Editing a minibinder against 7-cyano-7-deazaguanine synthase

The target was 7-cyano-7-deazaguanine synthase from Bacteroides fragilis.

Target sequence: MKNDSAVVLFSGGQDSTTCLFWAKKHFKKVYALSFLYGQKHAHEVELARGIAERAGVEFHVMDTSFIGSLGSNSLTDTSISMDEDKPKDSFPNTFVPGRNLFFLSIAAVFAREQGAFHLVTGVSQTDYSGYPDCRDSFIKSLNVTLNLAMDEQFVIHTPLMWIDKAETWALADELGVFDLVRNETLTCYNGIPADGCGHCPACKLRKQGLEEYLSKRNR

Starting binder: GFKKLDELMEKHREAAEAYSYAKTSRAKYALQLKFENAYGDLKEEAVKSPEQIAIFIAHVIKMENLAIEVRRQ

Structure prediction before any mutation:
Amino acid sequence: MKNDSAVVLFSGGQDSTTCLFWAKKHFKKVYALSFLYGQKHAHEVELARGIAERAGVEFHVMDTSFIGSLGSNSLTDTSISMDEDKPKDSFPNTFVPGRNLFFLSIAAVFAREQGAFHLVTGVSQTDYSGYPDCRDSFIKSLNVTLNLAMDEQFVIHTPLMWIDKAETWALADELGVFDLVRNETLTCYNGIPADGCGHCPACKLRKQGLEEYLSKRNR
Amino acid sequence: GFKKLDELMEKHREAAEAYSYAKTSRAKYALQLKFENAYGDLKEEAVKSPEQIAIFIAHVIKMENLAIEVRRQ
């Protein structure tokens, strides 16, 4: 009944795409769930949809634009996260304290309606996100809370929690999807897929991990 | 007390240690599912009572601290 289906919190980036294929290996039915808030362009959603379709995974979008009413004006602005007047090194206006609390809770409600009781999220404590809602203790506490709140036996899986970016590339390679992840995912803050713009913080982290992994693999 | 919970916490600790100390990415991948399943089994038992939930949360915090220390080495 609630045994072989999983919902992946899916953005079409490196981490969430690695988790999508991890979930495909371990579950019979996988749903990809994207959240619409703070996204700059429909292009990002369509890229994520394309990856899910290639993976044979049912793709859903949850409108979470109501979150913008909780804080920053830039979350309610149609040009959010690409405000040209802000310094490039400031963290984007997509940061909402505790956003994984909201996303995982919404994902659990969605999953229950599908008869799925496995959730997969690409959070990592190791990659220096620094956010409290990416910590292992938070995720495991929330799992208990969701199970109590819904009288269900959800399991929140965090395959990337204790590995770094190089090890995340290694996982994608073990899953047989290294080339797909490298060439088709979108991590870049400036909307350039694959290797990205080369200069935003996300591109720098992705590149550092890739170079480290390839160095180790070639030994 | 909570004999089944204690057993599952030890299995989870053992799986976490094996995963954390794996020397290669291939070894980590092979151990990852056992680590995830040990967590799932533990959590399923823990939610059966408020006292077990409290013990589980303390265990998870302890395991988080250990994992941080292992990664720093």
């Amino acid at each position: 009944m609630k045994n072989d289906s999983a919902v992946v919190l899916f953005s079409g980036g490196q981490d969430s795409t690695t988790c999508l294929f991890w979930a495909k290996k371990h579950f019979k039915k996988v749903y990809a769930l994207s959240f619409l808030y703070g996204q700059k362009h429909a292009h990002e959603v369509e890229l994520a949809r394309g990856i899910a379709e290639r993976a044979g995974v049912e793709f859903h979008v949850m409108d979470t634009s109501f979150i913008g009413s909780l804080g920053s004006n830039s979350l309610t602005d149609t040009s959010i996260s690409m405000d040209e007047d802000k310094p490039k090194d400031s963290f984007p206006n997509t940061f909402v304290p505790g956003r994984n609390l909201f996303f995982l809770s919404i994902a659990a409600v969605f999953a229950r309606e599908q008869g799925a009781f496995h959730l997969v999220t690409g959070v990592s404590q190791t990659d220096y996100s620094g956010y409290p809602d990416c910590r292992d203790s938070f995720i495991k506490s929330l799992n208990v809370t969701l199970n109590l709140a819904m009288d269900e036996q959800f399991v929140i899986h965090t395959p990337l929690m204790w590995i770094d970016k190089a090890e995340t590339w290694a996982l994608a390679d073990e899953l047989g999807v290294f080339d797909l992840v490298r060439n088709e995912t979108l991590t870049c803050y400036n909307g350039i897929p694959a290797d990205g713009c080369g200069h935003c913080p996300a591109c720098k982290l992705r590149k550092q991990g890739l170079e480290e992994y390839l160095s180790k693999r070639n030994r | 007390g909570f004999k089944k919970l204690d057993e599952l916490m030890e299995k989870h600790r053992e799986a976490a240690e094996a995963y954390s100390y794996a020397k290669t990415s291939r070894a980590k991948y092979a151990l990852q599912l056992k680590f995830e399943n040990a967590y799932g089994d533990l959590k399923e038992e823990a939610v059966k009572s408020p006292e077990q939930i409290a013990i589980f949360i303390a265990h998870v915090i302890k395991m988080e601290n250990l994992a941080i220390e292992v990664r720093r080495q």

Every structure and outcome here came from prediction, with a computed score standing in for an assay.

Round 1 made the edit I61→Q in the binder's third helix, where the isoleucine only grazed target S137. The variant probably ranked lower than the starting design, which remained the incumbent. Glutamine made the same marginal contact while packing shifted elsewhere, so the contacts offered no clear explanation.

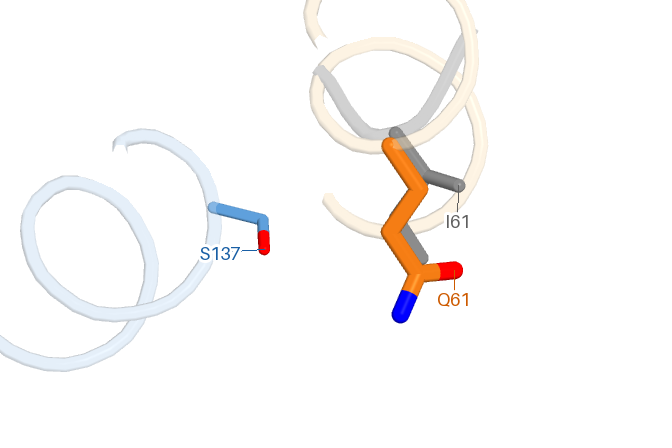
I61→Q beside target S137, with the old side chain in gray, the new one in orange and target residues in blue. Here and below, any dashes link polar atoms that lie close in one sampled model; the text goes by what most predictions agree on, which may be fewer bonds.

Round 2 tried Q32→I in the second helix. The glutamine lay against target W22 and P159, hydrogen bonding to the tryptophan and to the proline's backbone. Predicted affinity probably decreased. Isoleucine kept both neighbors and reached target L171, but its side chain cannot form hydrogen bonds, and the extra nonpolar contact may not have repaid their loss.

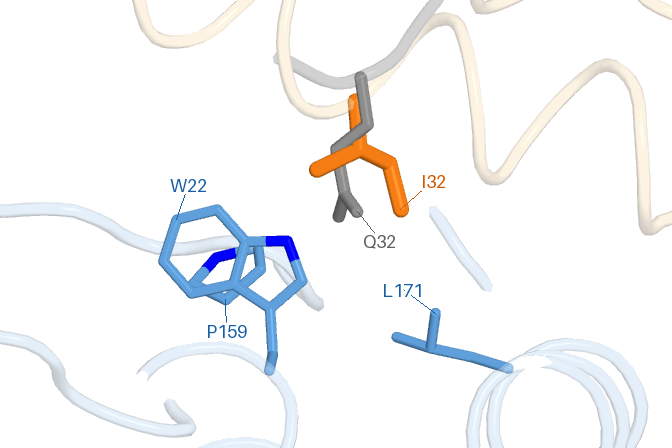
Q32→I with target W22, P159 and L171.

In round 3, E36→D shortened a second-helix glutamate that rested on target H157 and hydrogen bonded to it. The design ranked far lower, and the binder could no longer be placed reliably on the target. Aspartate has the same charge with one less methylene, which suggests that reach mattered here and charge alone was insufficient.

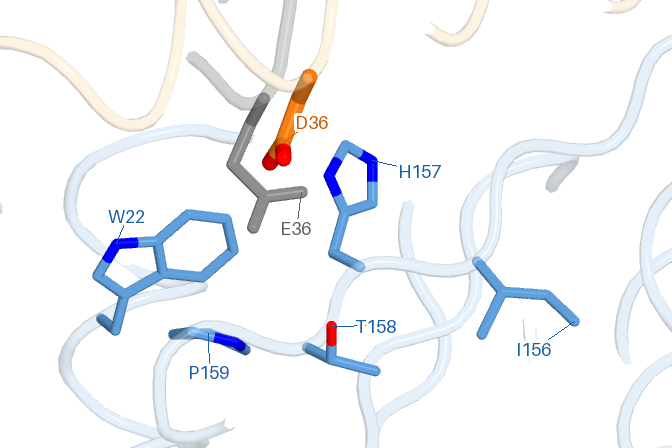
E36→D near target W22, H157 and P159.

Round 4 paired F35→M in the second helix with V60→M in the third. The phenylalanine had brushed target W162, and the valine had sat against target S137 and K140. The pair was inferior by the score. Binder M35 found no consistent partner, M60 kept only K140, and binder Q32 lost its hydrogen bonds to target W22 and P159. The flexible methionines may have unsettled the fit, though neither edit could be blamed individually.

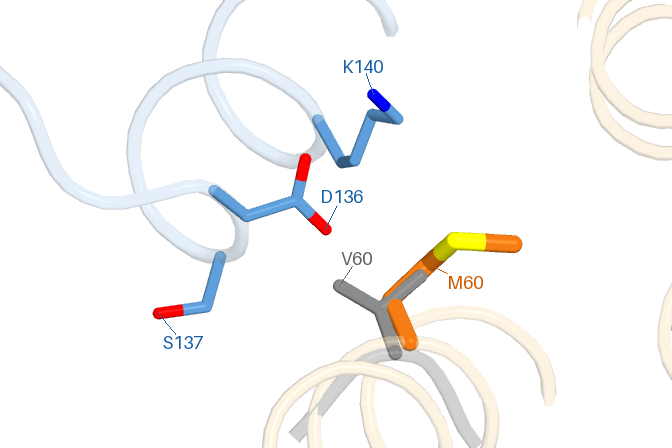
V60→M with target D136, S137 and K140.

Round 5 brought Y29→H to the second helix, where the tyrosine covered target L171, E174 and L175. Predicted affinity decreased. Histidine held on to L171 and hydrogen bonded to target K25, but it let go of E174 and L175, and binder R26 lost its salt bridge to E174. A smaller, more polar ring was probably a poorer match for this leucine-lined patch.

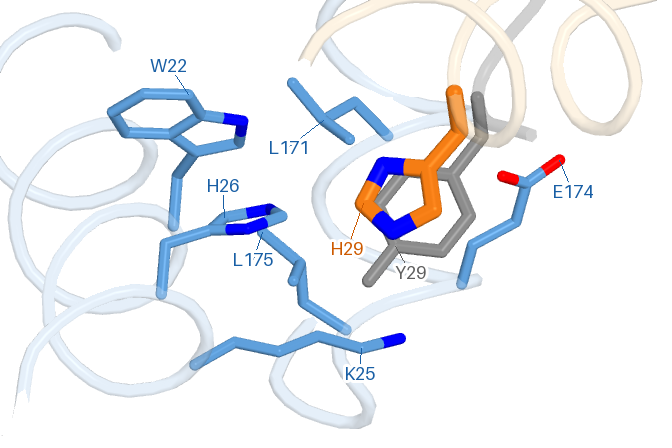
Y29→H among target K25, L171, E174 and L175.

The edit in round 6 was E64→L. This third-helix glutamate nestled against target Q125, S137 and W162, with hydrogen bonds to the S137 side chain and the backbone of target D136 and S137. The variant ranked far below the incumbent. Its modelled position was too uncertain for new contacts to be trusted, but leucine cannot accept those hydrogen bonds, so the edit likely removed a polar anchor.

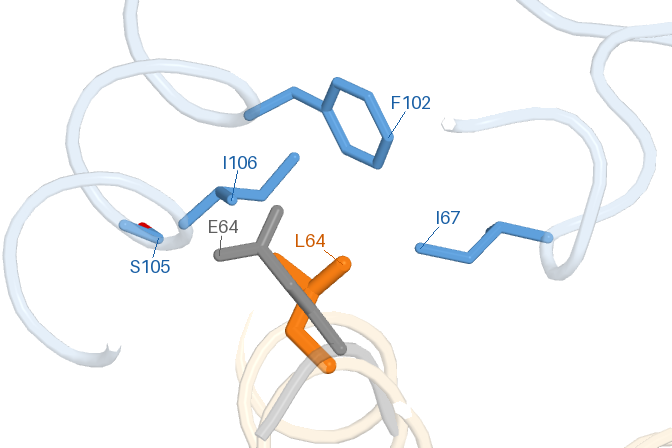
E64→L with the old binder laid onto the new pose, near target I67, F102, S105 and I106.

Round 7 tested R71→S near the end of the third helix, where the arginine formed salt bridges with target D164 and E167. It ranked lower and gave no dependable binding arrangement. Serine is short and neutral, and presumably could not replace a long, positive side chain facing an acidic patch.

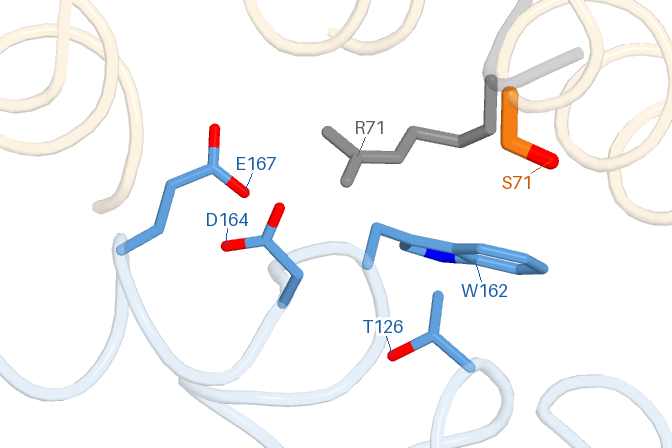
R71→S with target T126, W162, D164 and E167.

Round 8 combined E36→Y and Y39→L in the second helix. The glutamate had hydrogen bonded to target H157, while the original tyrosine lay across target K140 and V155 and hydrogen bonded to target N143. Predicted affinity fell sharply, and the binder's placement became uncertain. Losing those polar contacts was a plausible cause. Position 36 had already proved sensitive, but this round could not separate the two edits.

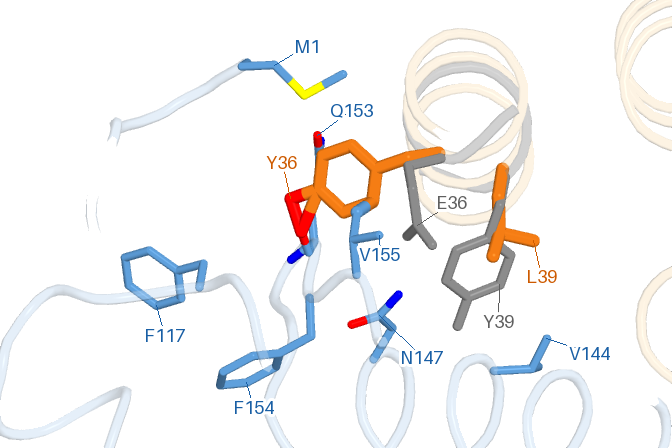
E36→Y and Y39→L with the old binder laid onto the new pose, near target V144, N147, Q153, F154 and V155.

Round 9 moved to the first helix with Y19→M. The tyrosine made only glancing contact with target P159, W162 and I163. By the score, the variant was far inferior, and the prediction settled on no clear pose. Such light contacts did not explain so large a drop, though the ring may have helped hold the binder's own helices in position.

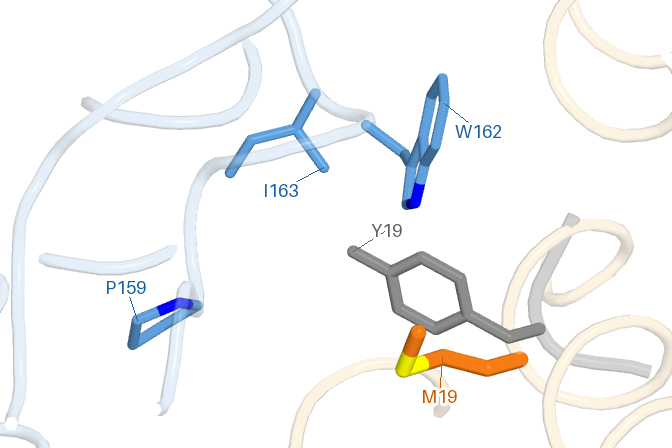
Y19→M beside target P159, W162 and I163.

In round 10, E64→F replaced the glutamate that hydrogen bonded to target D136 and S137 and leaned on target W162. The result was a large decrease in predicted affinity, with no trustworthy placement. An aromatic ring thus fared much as leucine had, supporting the idea that this site needed a hydrogen bond acceptor. Exposed backbone NH groups at the start of a helix are natural partners for a carboxylate.

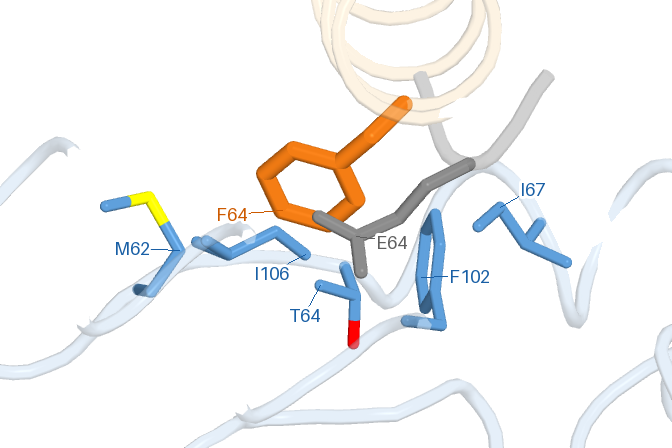
E64→F with the old binder laid onto the new pose, near target M62, T64, I67, F102 and I106.

Round 11 introduced I68→F in the third helix, where the isoleucine rested against target W162. This design ranked far lower. The modelled complex was too uncertain to show why, but the larger, rigid ring may not have fitted beside the tryptophan.

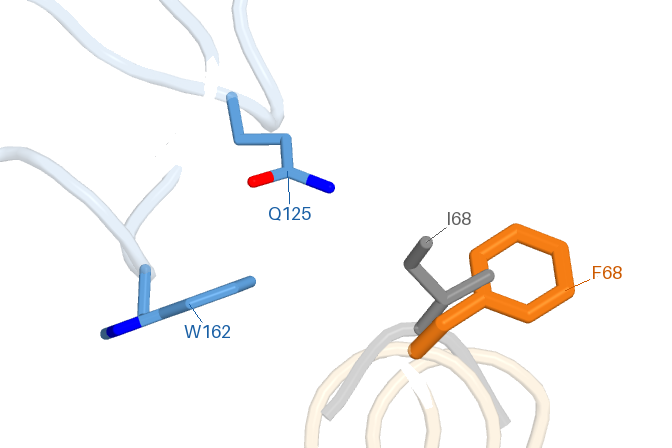
I68→F with target Q125 and W162.

Round 12 changed the same contact with target W162 through I68→Q. Predicted affinity decreased, and the pose was again unresolved. With both a bulky aromatic and a polar amide ranking below isoleucine, the position seemed to prefer a nonpolar side chain of moderate size. The starting design was still the incumbent.

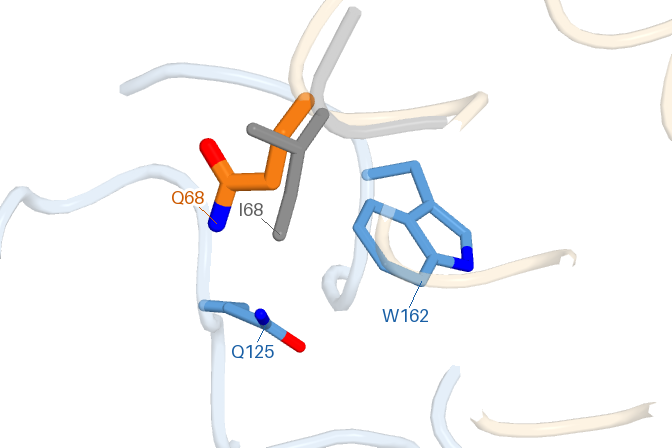
I68→Q with target Q125 and W162.

Round 13 made the edit L33→M in the second helix, where the leucine touched target H26. Predicted affinity increased greatly, and the variant became the incumbent. Methionine kept H26 and also reached target W22. Its longer, unbranched chain probably let it settle against both rings, and its polarizable sulfur is generally well suited to aromatic neighbors.

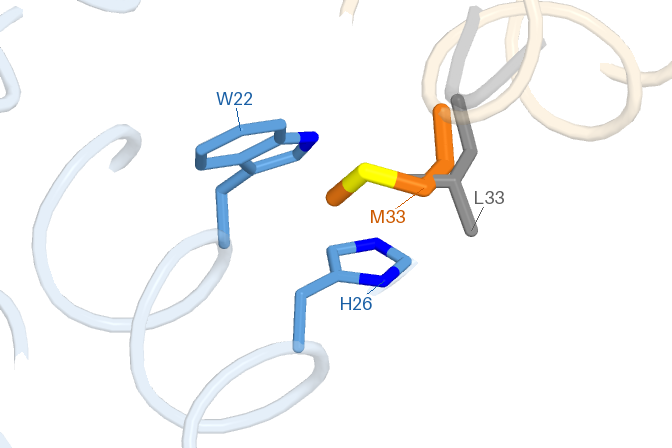
L33→M beside target W22 and H26.

Round 14 added S20→Y in the first helix and S25→V in the second. Binder S20 had no regular contact with the target, and S25 just skimmed target A170. The design ranked far higher than the incumbent, so both edits were carried forward alongside M33. The new tyrosine lay against target W162, and the valine fitted among target E167, A170 and L171. Binder Y19, K28 and Y29 also gained packing, on target W162, I163 and W22 respectively. Replacing small polar residues likely buried more nonpolar surface, though each edit's share was unknown.

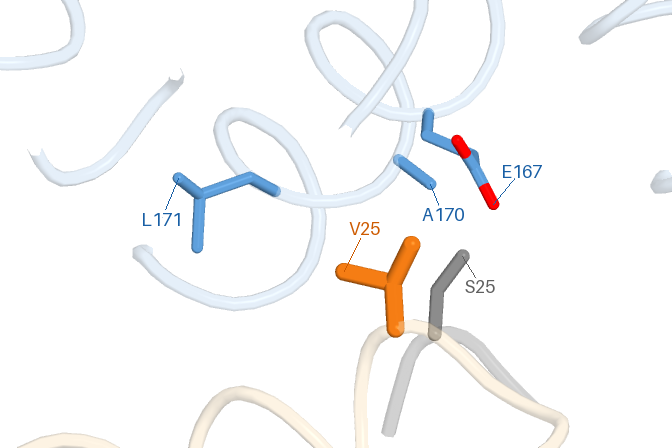
S25→V among target E167, A170 and L171.

Round 15 joined Y29→F with the third-helix edit I57→L. The tyrosine by then contacted target W22, H26, L171, E174 and L175, and the isoleucine touched target S141. The ranking was essentially unchanged, and the incumbent stayed. Phenylalanine retained all those neighbors except H26, while leucine still met S141. Taken with the histidine variant, this suggested that a large hydrophobic ring mattered more at position 29 than the hydroxyl did, although the paired edits could have offset each other.

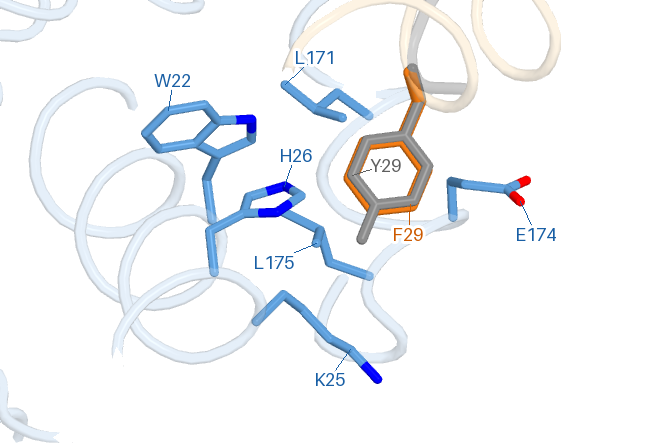
Y29→F with target W22, H26, L171, E174 and L175.

Round 16 tried K43→L in the second helix. The lysine ran along target N143 and V155 and hydrogen bonded to target Q153 and the backbone of target F154. The variant was superior by the score and took over as incumbent. Leucine sat against target N143 and V144, while binder E44 picked up a hydrogen bond to Q153. Covering the nonpolar V144, with a neighbor taking on some of the polar work, may have been worth more than holding a charged lysine at the interface.

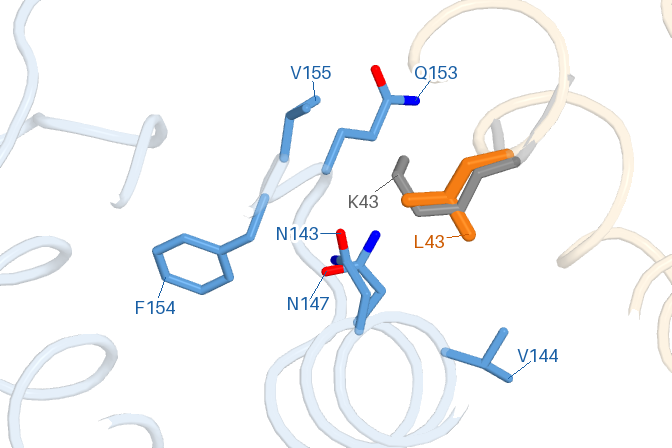
K43→L near target N143, V144, Q153, F154 and V155.

In round 17, V25→Q replaced the valine lodged among target E167, A170 and L171. Predicted affinity held about level, and the incumbent kept its valine. Glutamine still contacted A170 and L171, though not E167. Its methylene groups could perhaps supply similar packing, so the position did not appear to require valine specifically.

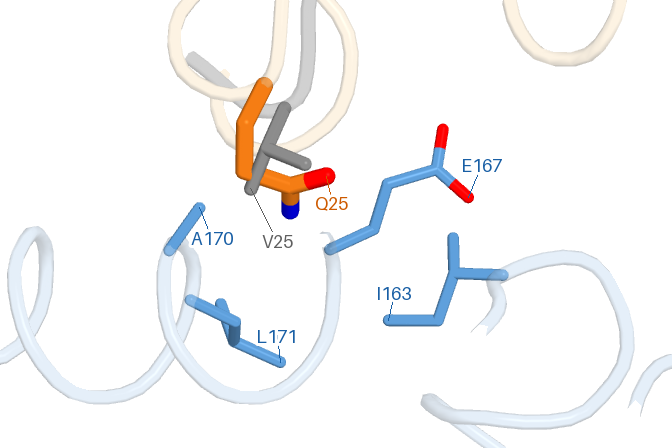
V25→Q with target I163, E167, A170 and L171.

Round 18 combined V47→Y in the second helix with F56→Y in the third, both at positions that touched target V144. The variant ranked about even with the incumbent and was not kept. Binder Y47 reached target N147, L148 and Q153 and hydrogen bonded to target D151 and Q153. Binder Y56 kept V144 and added packing and a backbone hydrogen bond at target K140. Meanwhile, binder E44 traded its bond to Q153 for a salt bridge with target K2, and binder Q32 lost its bond to the target P159 backbone. Those losses, and the cost of stripping water from polar groups, may have cancelled the gains.

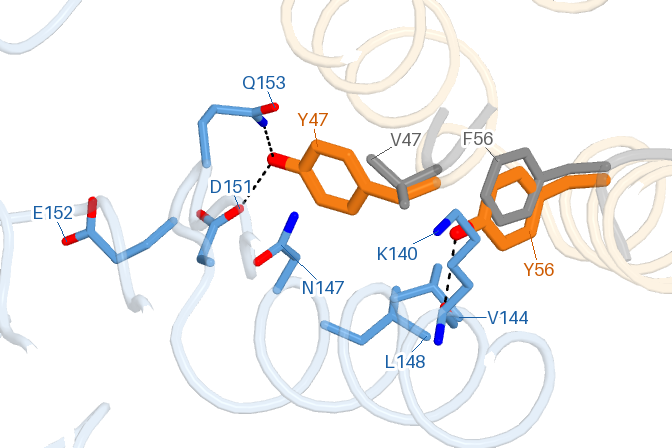
V47→Y and F56→Y with target K140, V144, N147, L148, D151 and Q153.

The best design overall was the incumbent from round 16, carrying S20→Y, S25→V, L33→M and K43→L. It ranked far higher than the start, and its interface was predicted with confidence.

Final binder: GFKKLDELMEKHREAAEAYYYAKTVRAKYALQMKFENAYGDLLEEAVKSPEQIAIFIAHVIKMENLAIEVRRQ

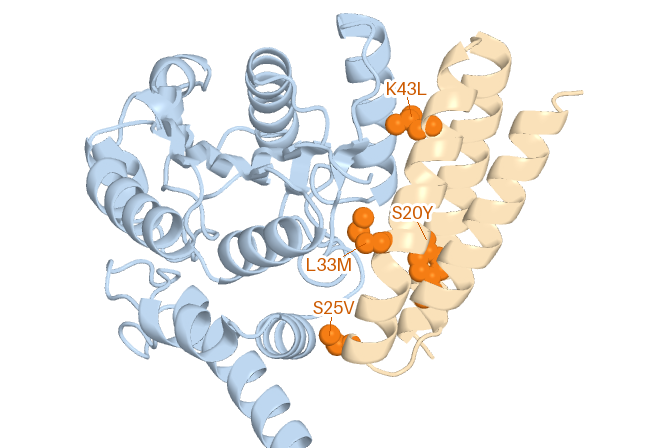
The whole final complex, with the target in pale blue, the binder in pale orange and the side chains that differ from the start as orange spheres.

Against this target, the predictions favored a binder with well-placed polar anchors. These were glutamate at 64 for target D136 and S137, a full-length glutamate at 36 for target H157, arginine at 71 for target D164 and E167, and probably glutamine at 32 for target W22 and P159.

Around those anchors, they favored fitted nonpolar packing: methionine at 33 against target W22 and H26, a large aromatic ring at 29 over target L171 and L175, leucine at 43 by target V144, and tyrosine at 19 and isoleucine at 68 around target W162. Tyrosine at 20 and valine at 25 were favored as a pair, with glutamine serving about as well at 25. The predictions argued against shortening the anchors or making them hydrophobic, giving up the large rings at 19 and 29, and putting a bulky or polar residue at 68. Extra hydrogen bonds from tyrosines at 47 and 56 brought no net gain in predicted affinity.